User: The site on this Agromyces protein, which contains a phosphotyrosine protein phosphatase I domain, is mostly loops, with arginines lying among nonpolar side chains and exposed backbone. How does a minibinder satisfy such a mixed surface?

The target is: MDPDEFRVLVVCTGNINRSALAAALLRTWVDRYLPTDAAARVVVTSAGLAAPVGRPMRSRTRAITERLGADGRAHRATQVDERVIGGADLVLTADVAHRDGVLGMVPSMLRSTFTIREAGGIAAGLGPAPAPASVDELRSRVAAFGRRRAFGVDDDGDITDPQGRDDDAYRAMAREEVPPLASIAATLFGMPPADVHSLRATVEDPDAFSFEGLGRSDASGSGGASATSRGGRVRRWFGRRDT

The starting binder, 94 residues long, is: GLTRKEVLEAVRKFFEAHPDEIGEFPPSVDEVKKTMNPDEPLSEEEQDALFSVLMGLQKYYLKAPDDVKPKIKQLIENVNKIFAESDKQAKAAR

Model: It starts with acidic and nonpolar side chains. On binder helix 3, Glu44 and Asp48 pair with target Arg58, while Phe51, Leu54, Met55 and Gln58 lie against the loops. On helix 4, Phe83 and Asp87 meet target Arg55. All structures and binding changes here are computed predictions, not measurements. Each mutant is compared with the parent sequence, the best binder so far.

User: How does threonine in place of Asp48 fare?

Model: It is predicted to fare far worse. Asp48 forms salt bridges with target Arg58 and Arg216 and a hydrogen bond with Gln163. Neutral threonine cannot supply that charge pairing, which may be why the mutant has no reliable placement.

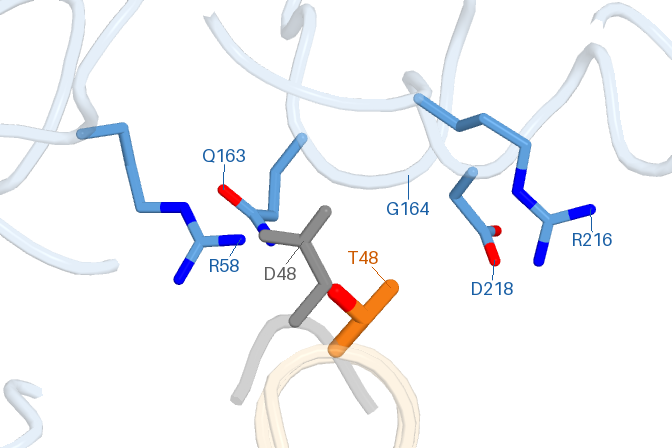
Threonine in place of Asp48 near target Arg58, Gln163 and Arg216, with the old side chain gray, the new one orange and the target blue. Each close-up shows one of several predicted models, with close polar atoms joined by dashes; some don't hold up in repeat predictions, and the text doesn't count them.

User: Which way do tryptophan in place of Glu44 and methionine in place of Leu54 move binding?

Model: Downward, in the prediction. Glu44 pairs with target Arg58 and hydrogen-bonds to Ser59, while Leu54 touches Pro52. The mutant's position is uncertain. Losing the acid is a plausible cause, but the mutations cannot be judged separately.

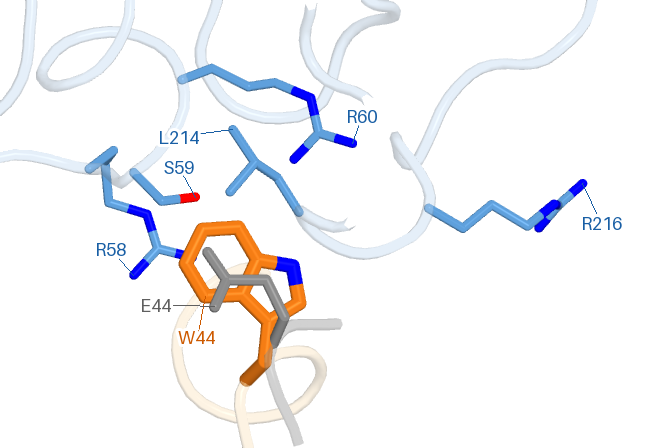
Tryptophan in place of Glu44, near target Arg58 and Ser59.

User: With arginine in place of Glu45 and threonine in place of Phe83, does the binder match the parent sequence?

Model: Its predicted binding falls far short, with no dependable arrangement. Glu45 only grazes target Arg216, but arginine would bring like charges together there. Threonine also removes the ring resting against target Arg55. Either could be responsible.

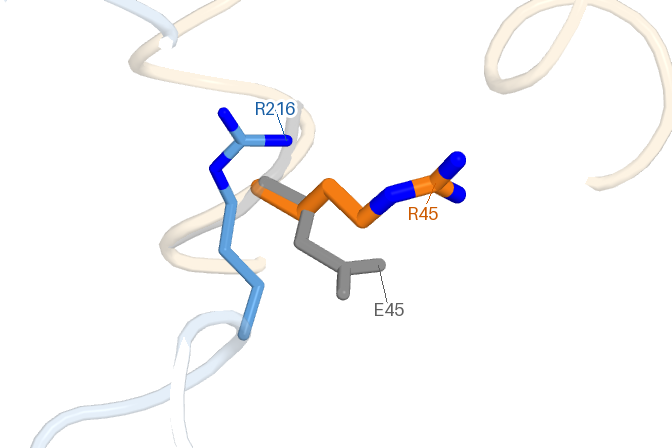
Arginine in place of Glu45, overlaid on the parent pose near target Arg216.

User: How about valine in place of Met55 with tyrosine in place of Asp87?

Model: That mutant is expected to fare far worse, and its docking is unresolved. Met55 reaches target Thr13 and Gly14, and Asp87 pairs with Arg55. Valine is shorter and tyrosine uncharged, so both contacts may suffer.

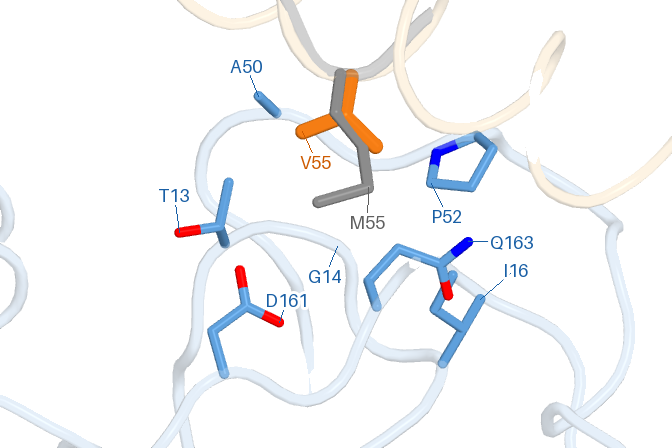
Valine in place of Met55, overlaid on the parent pose near target Thr13 and Gly14.

User: What does glutamine in place of Phe51 do?

Model: Predicted binding drops sharply. The ring sits among target Ile16, Pro52, Arg55 and Arg58, and the mutant finds no convincing fit. Glutamine presumably offers neither the ring's broad surface nor a charge to attract the arginines.

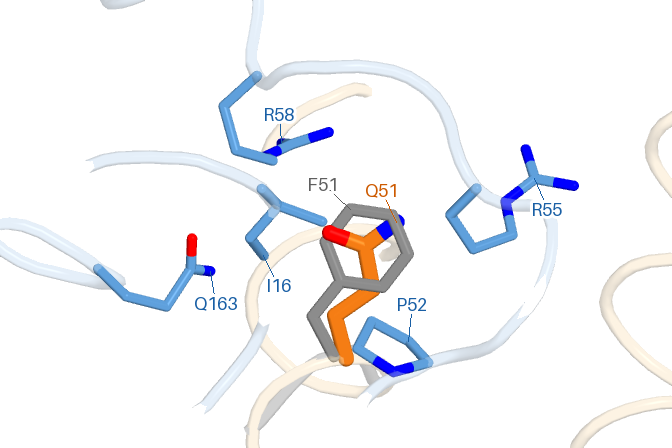
Glutamine in place of Phe51, overlaid on the parent pose near target Ile16, Pro52, Arg55 and Arg58.

User: Does aspartate in place of Phe83 retain binding?

Model: It falls far short in the prediction. Phe83 leans on target Arg55, and although an acid could in principle pair with that arginine, no trustworthy complex emerges. A nearby opposite charge is apparently not enough.

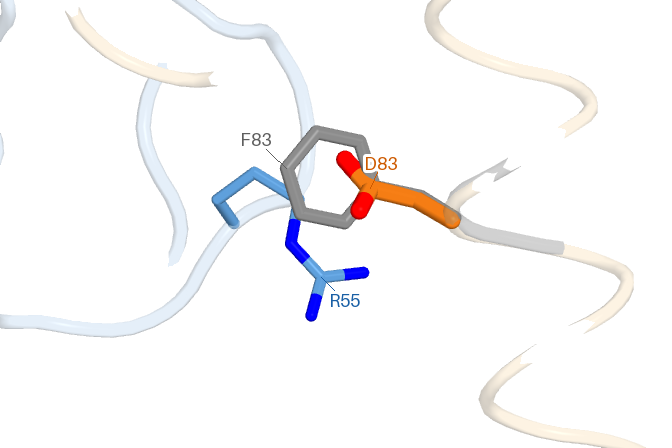
Aspartate in place of Phe83, overlaid on the parent pose near target Arg55.

User: How does asparagine in place of Leu62 compare?

Model: It is predicted to fare better, and becomes the parent sequence. Leu62 only brushes target Leu49 and Gln79, whereas Asn62 hydrogen-bonds to the backbone of Leu49. Binder Gln58 also gains contact with target Ala51. A small amide probably suits this exposed backbone better than a loosely fitting hydrocarbon.

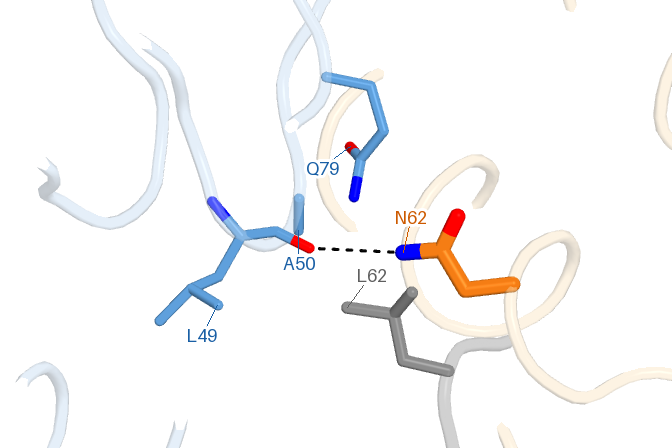
Asparagine in place of Leu62, near target Leu49, Ala50 and Gln79.

User: Where does asparagine in place of Phe83 take binding?

Model: Steeply downward, by prediction. The ring's contact with target Arg55 is given up, and no clear binding mode results. Since neutral asparagine loses as aspartate does, charge alone seems not to be the trouble.

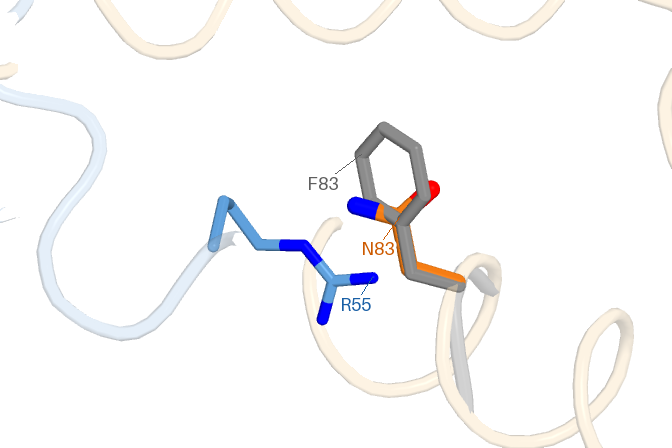
Asparagine in place of Phe83, overlaid on the parent pose near target Arg55.

User: Do histidine in place of Gln58 and tyrosine in place of Phe83 keep up with the parent sequence?

Model: They fall far short in computed binding. His58 keeps target Ala50 but loses Ala51, while Tyr83 touches Pro52 as well as Arg55. The binder shifts, and its Phe51 exchanges target Ile16 and Arg55 for Gly14 and Gln163. That rearrangement may be costly, but neither mutation can be singled out.

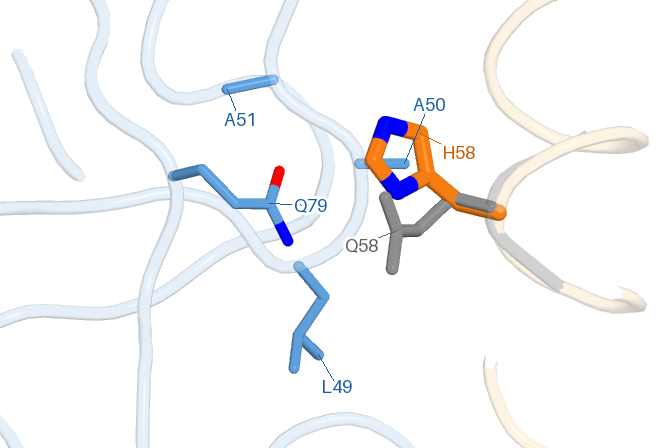
Histidine in place of Gln58 near target Ala50 and Ala51, with the old binder overlaid on the new pose.

User: How does isoleucine in place of Asn62 fare?

Model: Far worse, as modelled, with no secure placement. Isoleucine's side chain cannot hydrogen-bond to the backbone of target Leu49. Leucine cannot either, yet it allows a complex, so isoleucine's branching near the backbone may add a penalty.

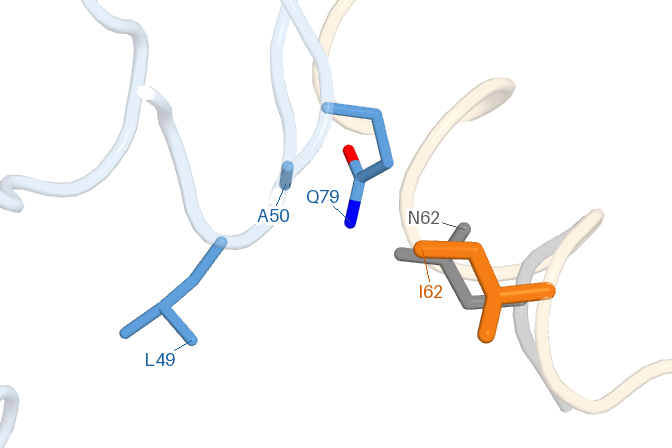
Isoleucine in place of Asn62, overlaid on the parent pose near target Leu49 and Gln79.

User: Which way does glutamine in place of Asp48 push binding?

Model: Strongly downward in the prediction, leaving the docking in doubt. Asp48 pairs with target Arg58, hydrogen-bonds to Gln163 and touches Gly164. Glutamine, like threonine, can form hydrogen bonds but has no charge, which suggests that the carboxylate matters.

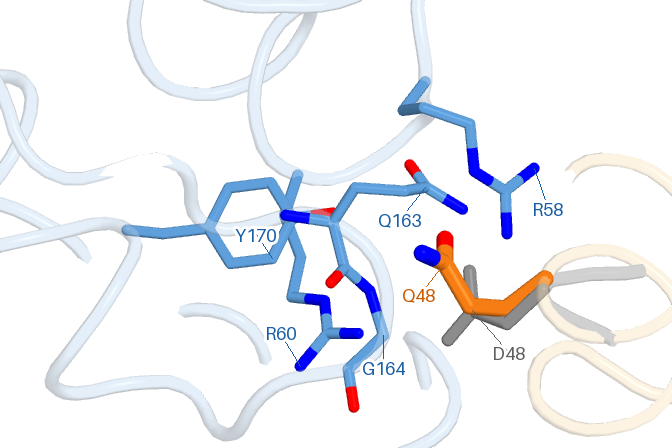
Glutamine in place of Asp48, overlaid on the parent pose near target Arg58, Gln163 and Gly164.

User: Does lysine in place of Asn62 preserve binding?

Model: It is predicted to fall far short, and its fit is uncertain. Lysine can donate hydrogen bonds, but it may be too long to copy asparagine's bond to the target Leu49 backbone, and it adds positive charge against an arginine-rich site.

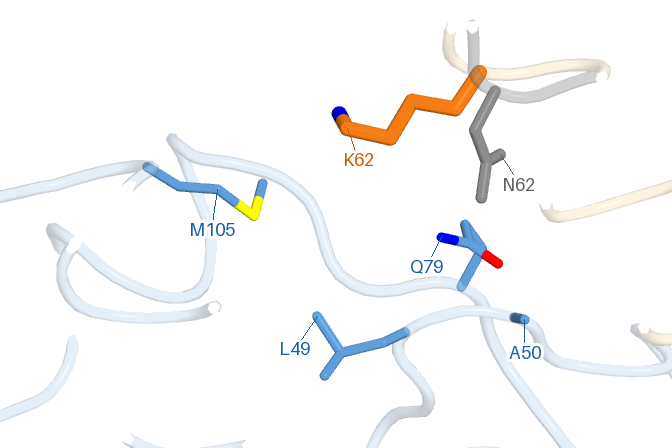
Lysine in place of Asn62, near target Leu49, Ala50 and Gln79.

User: How does glycine in place of Phe83 do?

Model: It is predicted to fare better, and is carried forward. The contact with target Arg55 goes, and Gly83 only skims Trp237 and Phe238. The binder shifts: its Leu42 and Gln47 now meet target Trp237, and the Asp48 backbone hydrogen-bonds to Gln163, although some contacts with target Pro52, Arg58 and Gly164 are lost. Removing the side chain may open room for Trp237 that even aspartate or asparagine would obstruct.

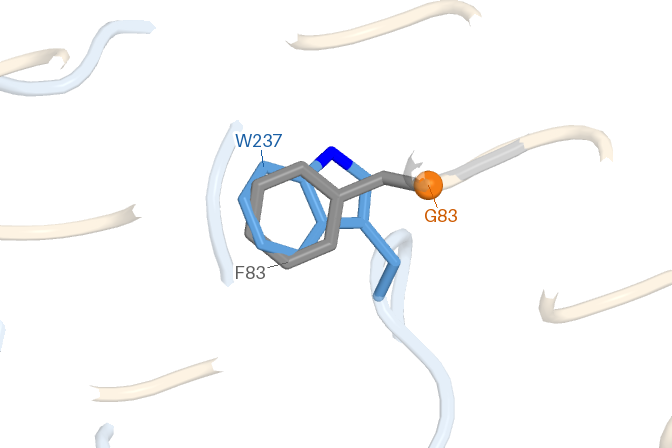
Glycine in place of Phe83 near target Trp237, with the old binder overlaid on the new pose.

User: What is the effect of aspartate in place of Glu40 with serine in place of Asp87?

Model: Predicted binding falls a long way, with no settled arrangement. Glu40, in a binder loop, has no steady target contact. Asp87 now lies against target Arg236 and Trp237 and hydrogen-bonds to the backbone of Trp237 and Phe238. That makes serine the likelier cause, though it is not tested alone.

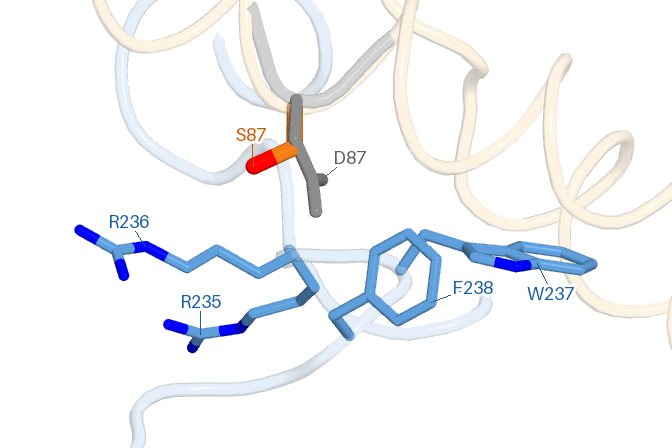
Serine in place of Asp87, overlaid on the parent pose near target Arg236, Trp237 and Phe238.

User: Does aspartate in place of Phe51 exceed, retain or fall short of the parent's binding?

Model: It roughly retains it in the prediction, so the parent sequence stays. Phe51 touches target Ile16, Arg55, Arg58 and Trp237. Asp51 still touches Ile16 and Arg55 and forms salt bridges with both arginines. However, the binder shifts, and its Leu42, Leu50 and Leu54 lose Trp237. Charge pairing, which glutamine cannot offer, seems to offset the lost packing.

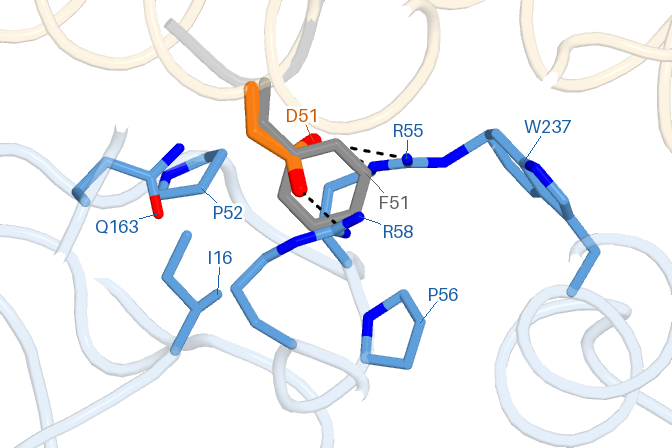
Aspartate in place of Phe51, near target Ile16, Arg55, Arg58 and Trp237.

User: How do tyrosine in place of Gln58 and glycine in place of Ala84 fare?

Model: Far worse, the prediction says, with no well-defined complex. Gln58 fits against target Ala50, Ala51 and Gln79, and Ala84 touches Phe238. Tyrosine may crowd the loop, while glycine removes a methyl contact and could loosen the helix. Their shares are unknown.

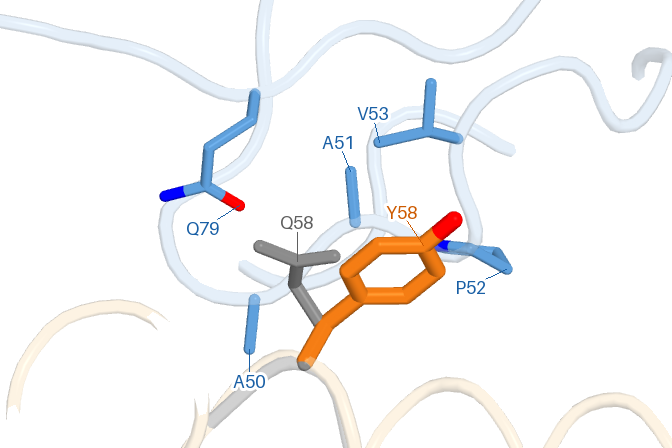
Tyrosine in place of Gln58, overlaid on the parent pose near target Ala50, Ala51 and Gln79.

User: In what direction do aspartate in place of Phe51 and histidine in place of Arg94 move binding?

Model: Upward, as predicted, and both mutations are kept. Asp51 again pairs with target Arg55 and Arg58. Arg94 sits close to the like charge of target Arg236, whereas His94 just grazes Val234. Binder Gln47 gains a hydrogen bond to target Arg55 as Asn80 loses one, and Glu44 and Asp48 engage Arg58 further. Since Asp51 alone is about neutral, His94 appears to tip the balance, perhaps by relieving repulsion, though it is never tested without Asp51.

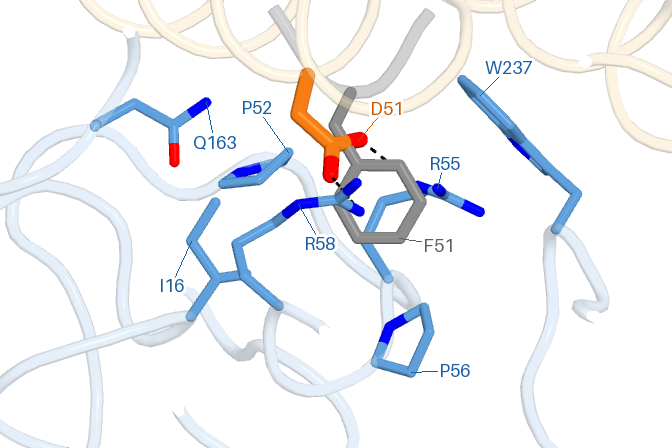
Aspartate in place of Phe51 in the double mutant, near target Ile16, Arg55 and Arg58.

User: Which design is best overall?

Model: The one carrying Asp51, Asn62, Gly83 and His94. Its modelled interface is confident, and it is predicted to bind far better than the starting binder.

Its sequence is: GLTRKEVLEAVRKFFEAHPDEIGEFPPSVDEVKKTMNPDEPLSEEEQDALDSVLMGLQKYYNKAPDDVKPKIKQLIENVNKIGAESDKQAKAAH

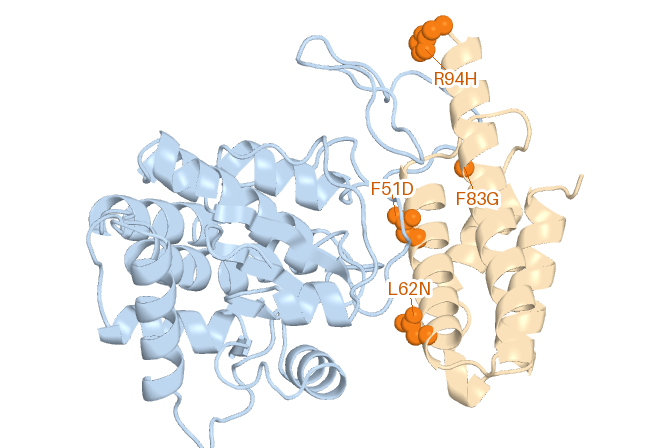
The final complex, with the target pale blue, the binder pale orange and the side chains that differ from the start as orange spheres.

User: What does this target want from a binder?

Model: The predictions favor acids on helix 3, with Glu44 and Asp48 facing target Arg58. Position 51 accepts phenylalanine for packing or aspartate for pairing with target Arg55 and Arg58. Nonpolar Leu54 and Met55 cover the loops around target Pro52 and Gly14, Gln58 fits beside Ala50, and a short amide at 62 reaches the Leu49 backbone.

On helix 4, they favor glycine at 83, with target Trp237 resting against binder Leu42, Leu50, Leu54 and Val79, and Asp87 bonding to the backbone of target Trp237 and Phe238. The support for residues 44, 54, 55, 58 and 87 comes only from contacts and paired mutations.

They argue against threonine or glutamine at 48, glutamine at 51, isoleucine or lysine at 62, small polar side chains at 83, and probably a positive charge at 94 beside target Arg236.